# Editing an antibody Fv against an Acinetobacter DUF6966 protein

The target is a DUF6966 domain-containing protein from Acinetobacter, possibly just one domain of it. All structures and outcomes here are computed, and none has been tested experimentally.

Target: MENESLESIIEKLIALFEEFDLKNWEKAYSDMLLCLKEDPEYAKYQLRINFGGMGSFNDLILHRDGVPLIEENDYLNELRKQLYAYLT

Starting design: VH: QVQLVQSGPEVKKPGASVKVSCKASGYRIKEANFSWVRQAPGQGLEWLGWILVNVGIANYAQKFQGRVTMTTDTSTSTASMELRSLRSDDTAVYYCAREGNDLVPEEPMRFAFWFDPWGQGTLVTVSS VL: DIQMTQSPVSLSASVGDRVTITCRASQSIGKFLNWYQQKPGRAPKLLIYYTDKLQTGGPSRFSGRGSETEFSLTISSLQPEDFATYYCQQYKSRYLTFGQGTKLEIK

The two are predicted to dock like this:
Amino acid sequence: MENESLESIIEKLIALFEEFDLKNWEKAYSDMLLCLKEDPEYAKYQLRINFGGMGSFNDLILHRDGVPLIEENDYLNELRKQLYAYLT
Amino acid sequence: QVQLVQSGPEVKKPGASVKVSCKASGYRIKEANFSWVRQAPGQGLEWLGWILVNVGIANYAQKFQGRVTMTTDTSTSTASMELRSLRSDDTAVYYCAREGNDLVPEEPMRFAFWFDPWGQGTLVTVSS
Amino acid sequence: DIQMTQSPVSLSASVGDRVTITCRASQSIGKFLNWYQQKPGRAPKLLIYYTDKLQTGGPSRFSGRGSETEFSLTISSLQPEDFATYYCQQYKSRYLTFGQGTKLEIK
């Protein structure tokens, strides 16, 4: 029931990207987190454009040694849903 | 006002490579994703791929996988596409286009996307 | 890949005519379809997005409809500036595709 802040959701995503060595995603979301304070509409727009295309955030699947993970991807999917709710 | 200005026409031999650039003005390059679309003479539109600018990851149409590279340079507000191993049937006008988006409440986890504006086009001619 | 087939390939019509162009998808694309207008020597221009939403500032004589596999673009009263080639484009799949185009000529 409880809603996390947009900042908290992004911080959790960054931690996942860091854990799985997804450097491009980690840097992009870190930059958007910094931008959120100064220009929240721009930051939200940048997050939103990740939900539509091929190879986008929606296509991201977490792997270890080439094997997709279950619990970690369920967590990622939950964070995606929470993030989407803030962008709508 | 957002504008996309492309590099000038190119004439190439088969087997060569070409790099087409697209400079954005009126906004920062990281504000939108970009696609590349081509149009052979007298033919329709063919999508080559797009680049997710804020992440720096590109997705290419299957036909061009292995021959195309798309990049951005934020310091010059420029998107670029390089097409390698050119053939005569690669002769076309090459367009860059900016992605727009809007909410679509009926489709969770998706947004409407379109291409607007487009660059003026770059003619690439491949002839022996 | 999802193939988009437009009909007719070309047509001639008079100023004031009502014109309808169709677009069929080889598999369901929901409403993830756009229409573009391209005049000779010019880049394409967005006309309608998400099946039926007119781009801001676009002429109200243009309308779109459809879903799943069957779509149409209608011009209610053709104007001289409407002669152009019209393209539908799907973005449901990860490989975006355009219809082959419909060339509209003023008679």
């Amino acid at each position: 029931m409880e809603n996390e802040s947009l900042e908290s959701i992004i911080e959790k995503l960054i931690a996942l990207f860091e854990e799985f060595d997804l450097k491009n995603w980690e840097k992009a979301y870190s930059d958007m987190l910094l931008c959120l304070k100064e220009d929240p509409e721009y930051a939200k727009y940048q997050l939103r454009i990740n939900f539509g295309g091929m190879g986008s955030f929606n296509d991201l699947i977490l792997h270890r040694d080439g094997v997709p993970l279950i619990e970690e991807n369920d967590y990622l999917n939950e964070l995606r849903k929470q993030l989407y709710a803030y962008l709508t | 006002q957002v504008q996309l200005v492309q590099s000038g026409p190119e004439v190439k031999k088969p087997g060569a490579s070409v790099k087409v650039s697209c400079k954005a003005s009126g906004y920062r390059i990281k504000e939108a994703n970009f696609s590349w679309v081509r149009q052979a003479p007298g033919q329709g539109l063919e999508w080559l791929g797009w680049i997710l600018v804020n992440v720096g990851i590109a997705n290419y149409a299957q036909k061009f996988q292995g021959r195309v590279t798309m990049t951005t340079d934020t310091s010059t507000s420029t998107a670029s596409m390089e097409l390698r191993s050119l053939r005569s049937d690669d002769t076309a006008v090459y367009y860059c286009a900016r992605e727009g988006n809007d909410l679509v409440p009926e489709e969770p986890m998706r947004f409407a996307f379109w291409f607007d504006p487009w660059g003026q086009g770059t003619l690439v001619t491949v002839s022996s | 890949d999802i193939q988009m087939t437009q009909s007719p390939v070309s047509l001639s019509a008079s100023v004031g005519d009502r014109v309808t162009i169709t677009c069929r998808a080889s598999q369901s694309i929901g409403k993830f379809l756009n229409w573009y207008q391209q005049k000779p020597g010019r880049a394409p221009k967005l006309l309608i997005y998400y099946t039926d939403k007119l781009q801001t500032g676009g002429p109200s004589r243009f309308s779109g409809r459809g879903s799943e596999t069957e779509f149409s673009l209608t011009i209610s009263s053709l104007q001289p500036e409407d002669f152009a080639t019209y393209y539908c484009q799907q973005y449901k799949s990860r490989y975006l595709t355009f219809g082959q185009g419909t060339k509209l000529e003023i008679k």

The binder's heavy chain (HC) and light chain (LC) are each numbered sequentially, without an antibody numbering scheme. The HC makes nearly all the contacts. CDR-H1 hydrogen-bonds to the target helix carrying Tyr45, Gln46 and Ile49. CDR-H2 covers target Asn24, Trp25 and Ala28 and reaches the glycine-rich loop around Met54, which LC Arg94 also touches. CDR-H3 lies across target Arg48, Phe51 and the helix bearing Tyr84. This design is our first lead.

## 1. HC N54R + LC R94D

HC Asn54, in CDR-H2, packs on target Met32 and hydrogen-bonds to the side chain and backbone of Gln46. LC Arg94, in CDR-L3, rests on target Met54. Predicted binding after the pair is reduced. The variant has no reliable pose, so contacts cannot explain the loss. Arginine may be too long for the asparagine's niche, or aspartate may suit a methionine neighbour poorly.

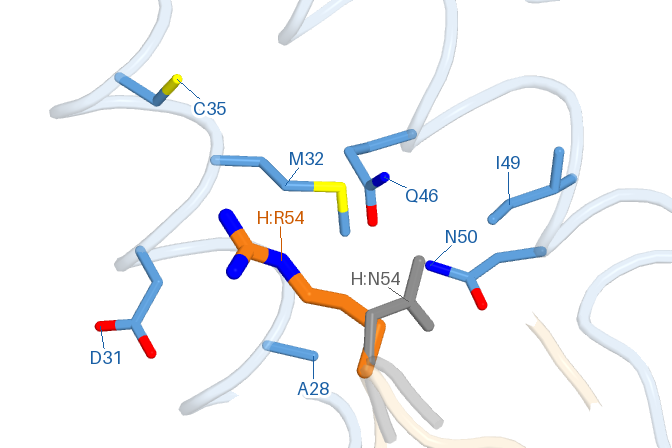
HC N54R near target Met32, Gln46 and Asn50, with the old side chain gray, the new one orange and target residues blue. The close-ups each come from a single predicted structure, whose polar contacts are dashed; the discussion ignores those that don't recur across predictions.

## 2. HC F111V

HC Phe111, in CDR-H3, packs against target Arg48, Phe51 and Tyr84. Valine leaves the predicted hold about as it was. It keeps only Phe51, adding a backbone hydrogen bond there. HC Leu103 picks up target Arg48, and HC Trp50 and Phe113 pack on target Met54, while HC Asn33 loses its bond to target Ile49. Neighbours seem to compensate for the missing ring.

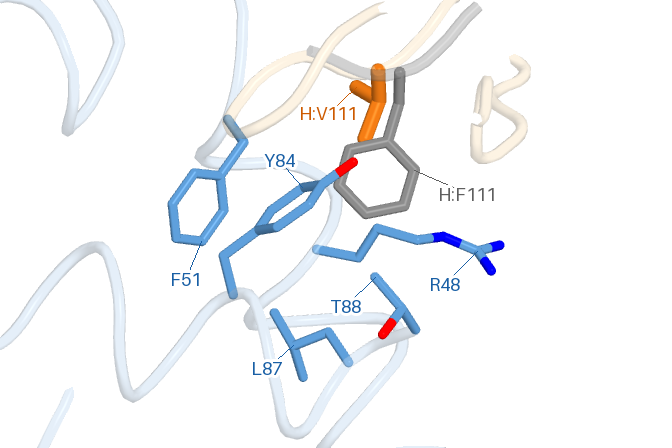
HC F111V among target Arg48, Phe51 and Tyr84.

## 3. LC S93D

LC Ser93, in CDR-L3, only grazes target Met54. Per the model, binding moves neither up nor down. The aspartate finds no lasting partner, so its charge probably matters little here.

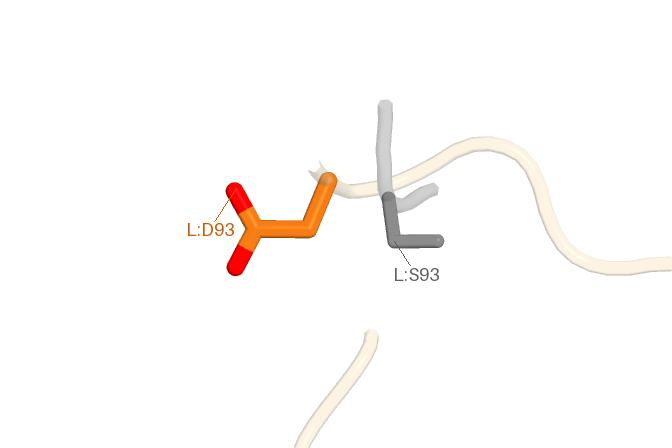
LC S93D, with no target residue close enough to draw.

## 4. HC V55L + HC E99Y

HC Val55, in CDR-H2, packs on target Asn24, Trp25 and Ala28, with a backbone hydrogen bond to Asn24. HC Glu99, in CDR-H3, brushes target Tyr45. With both edits, predicted binding declines sharply, and no dependable pose emerges. Both add bulk, so crowding is plausible, but I cannot assign it to either.

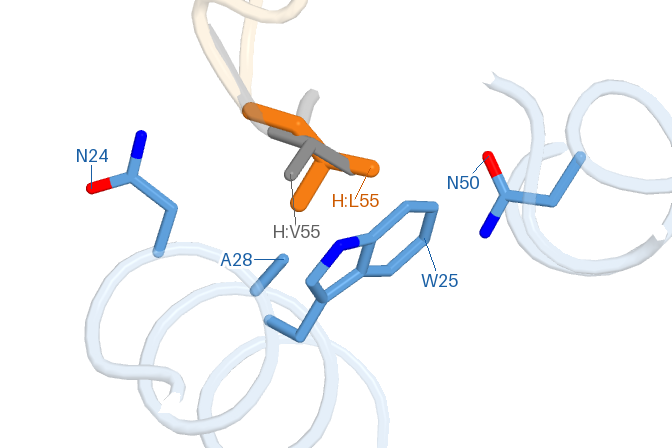
HC V55L beside target Asn24, Trp25 and Ala28, with the variant laid onto the earlier design's pose.

## 5. HC M109L

HC Met109, in CDR-H3, lies on target Arg80, Lys81 and Tyr84, and its backbone bonds to Asn58. The edit is a probable wash. Leucine keeps all but Arg80, and HC Trp50 gains packing on target Met54. Either hydrophobic side chain seems able to cover this patch.

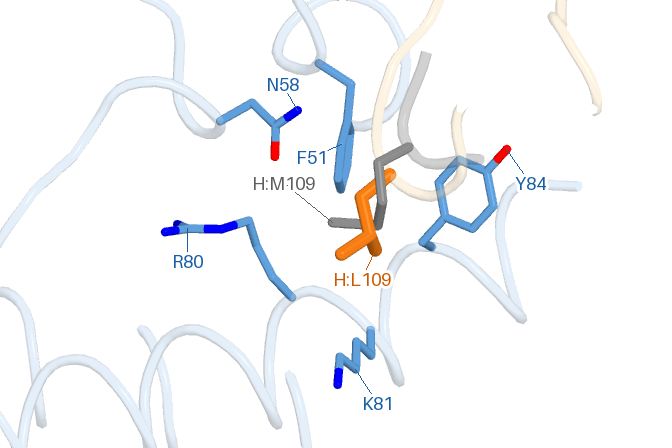
HC M109L near target Asn58, Arg80, Lys81 and Tyr84.

## 6. HC F113T

HC Phe113, in CDR-H3, makes glancing contact with target Gly53. Predicted binding with threonine is essentially unchanged. It skims target Gly52 instead, suggesting that the ring contributes little to the interface.

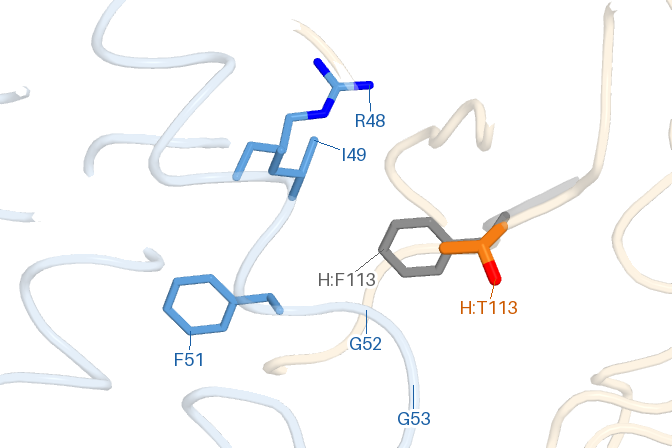
HC F113T beside target Phe51, Gly52 and Gly53.

## 7. HC N59T

HC Asn59, in CDR-H2, hydrogen-bonds to the backbone of target Met54. The edit leaves the modelled grip much the same. Threonine gives up the bond and only brushes target Met54 and Gly55, while HC Trp50 packs on that methionine. The bond appears dispensable.

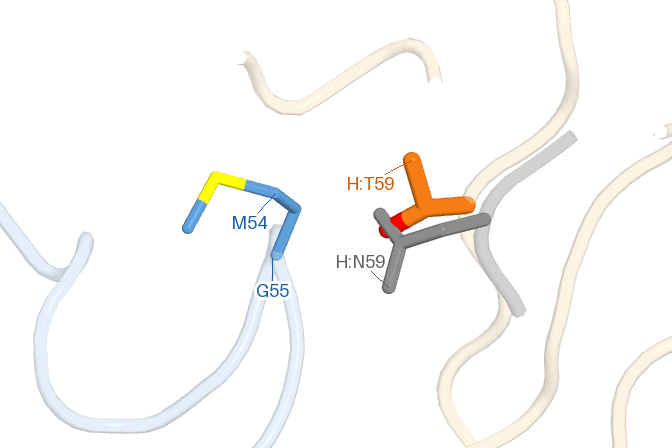
HC N59T next to target Met54 and Gly55.

## 8. HC E107I

HC Glu107, in CDR-H3, sits just within reach of target Tyr84. Computed binding shifts in neither direction. Isoleucine is equally peripheral, so removing the charge probably changes little that the target encounters.

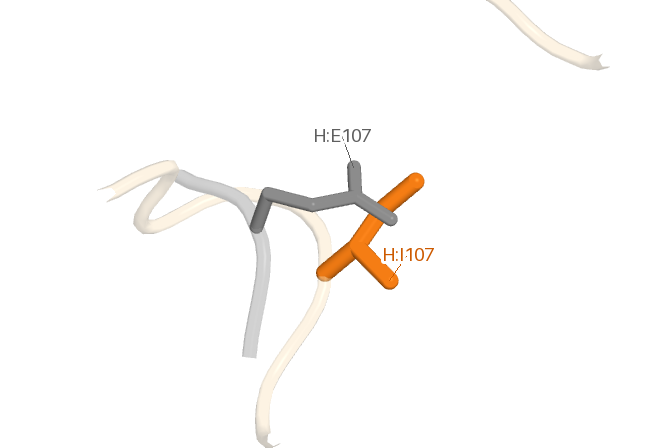
HC E107I, with no target residue near enough to show.

## 9. HC E31D + HC N101P

HC Glu31, in CDR-H1, makes backbone hydrogen bonds to target Tyr45 and Gln46. HC Asn101, in CDR-H3, bonds to target Arg48. When both edits go in, predicted binding improves, and this variant becomes the current lead.

HC Asp31 hydrogen-bonds to target Tyr42 and Gln46, packs on Tyr42 and keeps the backbone bond to Tyr45. HC Pro101 trades the Arg48 bond for packing on target Ile49. Elsewhere, HC Arg28 bonds to target Tyr42, HC Trp50 packs on target Met54, and HC Leu52 packs on target Asn50. The shorter acid may place its carboxylate better, and proline may stiffen the loop over a hydrophobic spot, but their contributions cannot be separated.

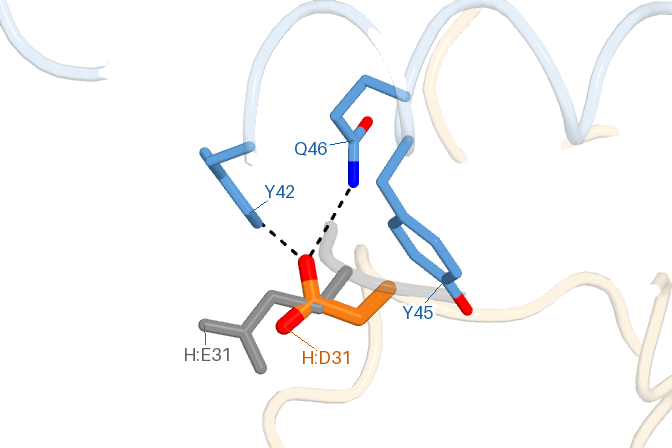
HC E31D with target Tyr42, Tyr45 and Gln46.

## 10. HC M109L

In the current lead, HC Met109 still covers target Arg80, Lys81 and Tyr84 and bonds to Asn58 through its backbone. Leucine is predicted to make no real difference. It preserves all these contacts, as befits a conservative swap.

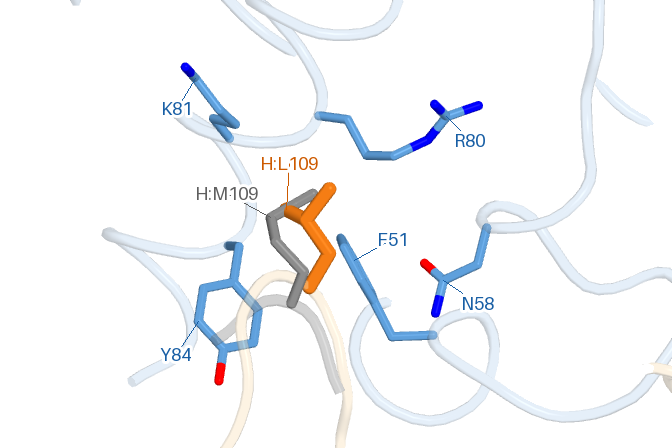
HC M109L against target Arg80, Lys81 and Tyr84.

## 11. HC K30I

HC Lys30, in CDR-H1, makes a backbone hydrogen bond to target Gln46. Predicted binding after the edit is improved, and Ile30 joins Asp31 and Pro101 in the current lead.

The isoleucine only skims target Tyr42, Gln46 and Ile49, without that bond. HC Asn54 gains a hydrogen bond to target Asn50, while HC Arg28 stops packing on target Tyr42. These contacts explain the gain poorly; a β-branched residue may help settle the neighbouring loops.

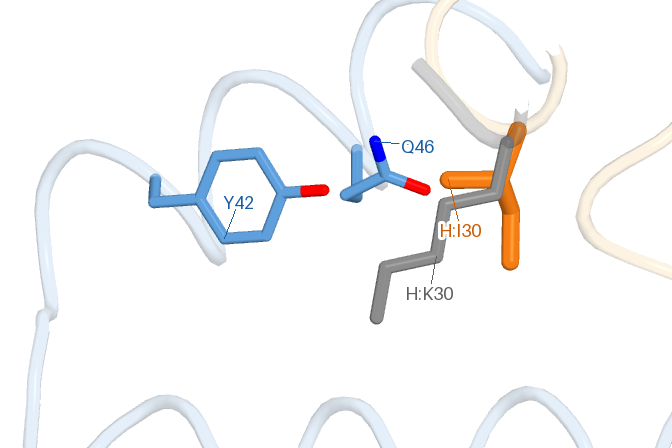
HC K30I near target Tyr42 and Gln46.

## 12. HC R110G

HC Arg110, in CDR-H3, lightly touches target Phe51, Gly52, Gly53, Asn58 and Tyr84. Glycine leaves the expected hold about where it was. Its backbone bonds to target Tyr84, and HC Leu103 packs on target Phe51, Tyr84 and Leu87. Meanwhile, HC Met109 loses its bond to target Asn58, and HC Phe111 leaves target Arg48 and Tyr84. The more flexible loop apparently exchanges one set of contacts for another.

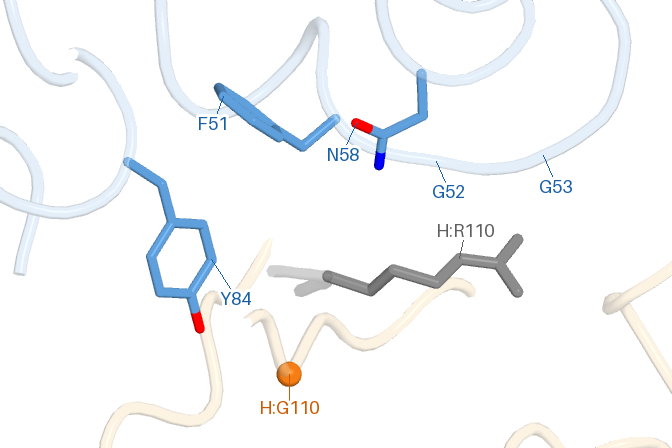
HC R110G near target Phe51, Gly53, Asn58 and Tyr84.

## 13. HC M109L + LC S93D

HC Met109 rests on target Arg80, Lys81 and Tyr84, and LC Ser93 grazes target Met54. In the model, binding neither rises nor falls. Leucine drops Arg80 but keeps the backbone bond to target Asn58, the aspartate has no steady partner, and HC Ile30 makes a backbone bond to target Gln46. Two individually neutral edits remain neutral together.

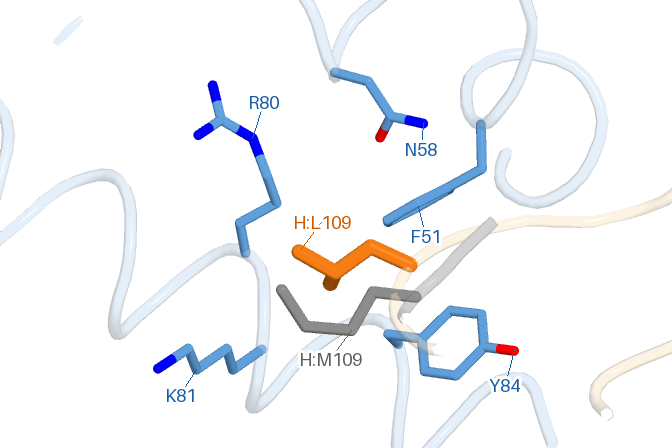
HC M109L alongside target Asn58, Arg80, Lys81 and Tyr84.

## 14. HC M109L

The swap at HC Met109, over target Arg80, Lys81 and Tyr84, now comes alone in the Ile30 background. Predicted binding holds steady. Leucine retains that packing and the bond to target Asn58, and HC Ile30 again bonds to target Gln46. The Arg80 contact comes and goes across leucine variants without evident consequence.

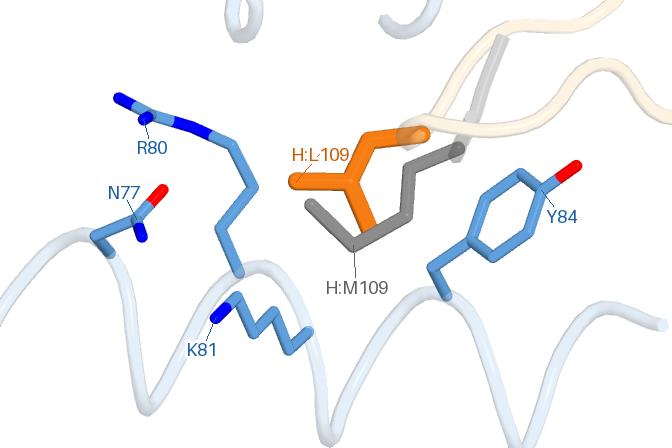
HC M109L facing target Asn77, Arg80, Lys81 and Tyr84.

## 15. HC M109L + HC R110G

HC Met109 spans target Asn58 and the Tyr84 helix, while HC Arg110 brushes both and the glycine-rich loop. The computed result is about even. Leucine packs only on target Tyr84, glycine makes no consistent contact, and HC Ile30 bonds to target Gln46. Both Gly110 variants lose the Asn58 bond, which therefore seems unnecessary.

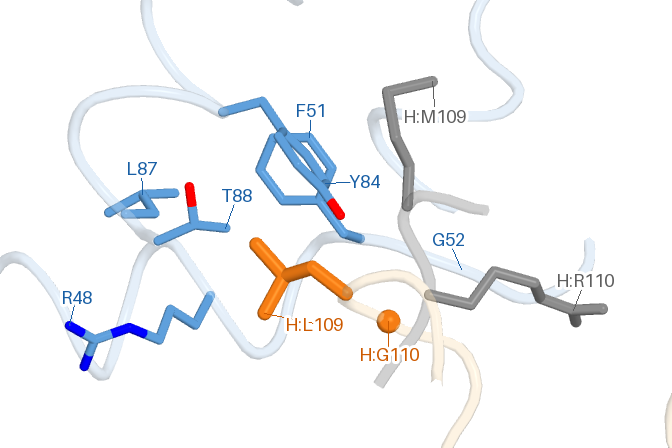
HC M109L + HC R110G near target Arg48, Phe51 and Tyr84, with the old binder laid onto the new pose.

## 16. HC D31M + HC L103Y

HC Asp31 hydrogen-bonds to target Tyr42 and Gln46, packs on Tyr42 and Tyr45, and makes a backbone bond to Tyr45. HC Leu103, in CDR-H3, just reaches target Arg48. Predicted binding after the pair is weaker, so the current lead stands.

Methionine keeps the packing and backbone bond but loses the side-chain hydrogen bonds, and the new tyrosine only grazes target Tyr84. HC Arg28 loses its bond to target Tyr42 and HC Leu52 its packing on target Asn50, although HC Ile30 bonds to target Gln46. I suspect the lost polar network, but HC Tyr103 could share the blame.

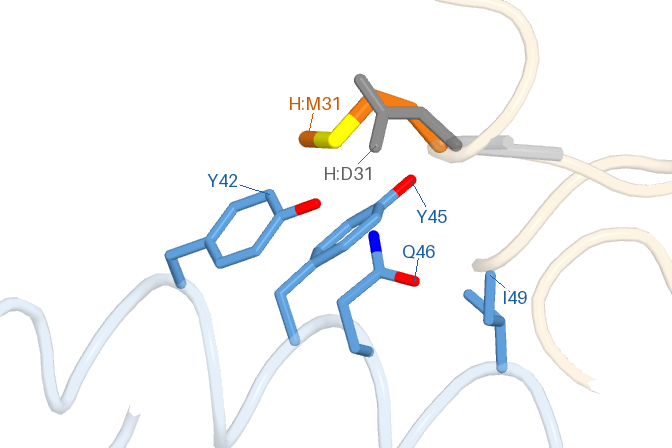
HC D31M among target Tyr42, Tyr45, Gln46 and Ile49.

## What this target wants

The best design carries HC K30I + HC E31D + HC N101P. It is predicted to bind far better than the start, with moderate confidence in the modelled interface.

Final design: VH: QVQLVQSGPEVKKPGASVKVSCKASGYRIIDANFSWVRQAPGQGLEWLGWILVNVGIANYAQKFQGRVTMTTDTSTSTASMELRSLRSDDTAVYYCAREGPDLVPEEPMRFAFWFDPWGQGTLVTVSS VL: DIQMTQSPVSLSASVGDRVTITCRASQSIGKFLNWYQQKPGRAPKLLIYYTDKLQTGGPSRFSGRGSETEFSLTISSLQPEDFATYYCQQYKSRYLTFGQGTKLEIK

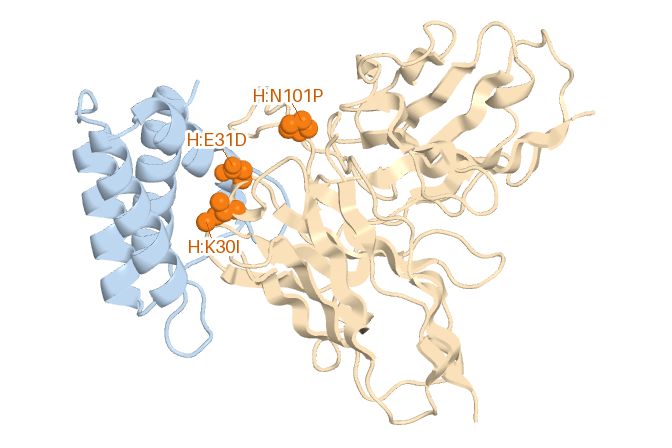
The whole final complex, target pale blue and binder pale orange, with side chains that differ from the start as orange spheres.

The predictions favor a short hydrogen-bonding side chain at HC 31, facing target Tyr42 and Gln46, with HC Arg28 in support. Aspartate there succeeds alongside HC Pro101, though neither was tried alone. Isoleucine is favored over lysine at HC 30, the only gain traceable to a single edit.

In CDR-H2, the models keep HC Asn54 bonded to target Gln46 and Asn50, hydrophobic HC Leu52, Val55 and Ile57 around target Trp25, and aromatic HC Trp50 on the Met54 loop. CDR-H3 covers target Phe51 and Tyr84 more permissively, accepting methionine or leucine at HC 109 and phenylalanine or valine at HC 111. The edits at HC 59, 107, 110 and 113 and LC 93 bring no predicted benefit.

The predictions argue against larger side chains at HC 54 and 55 and against losing the polar group at HC 31. Each warning comes from a paired edit, so the partners, LC R94D, HC E99Y and HC L103Y, deserve caution too.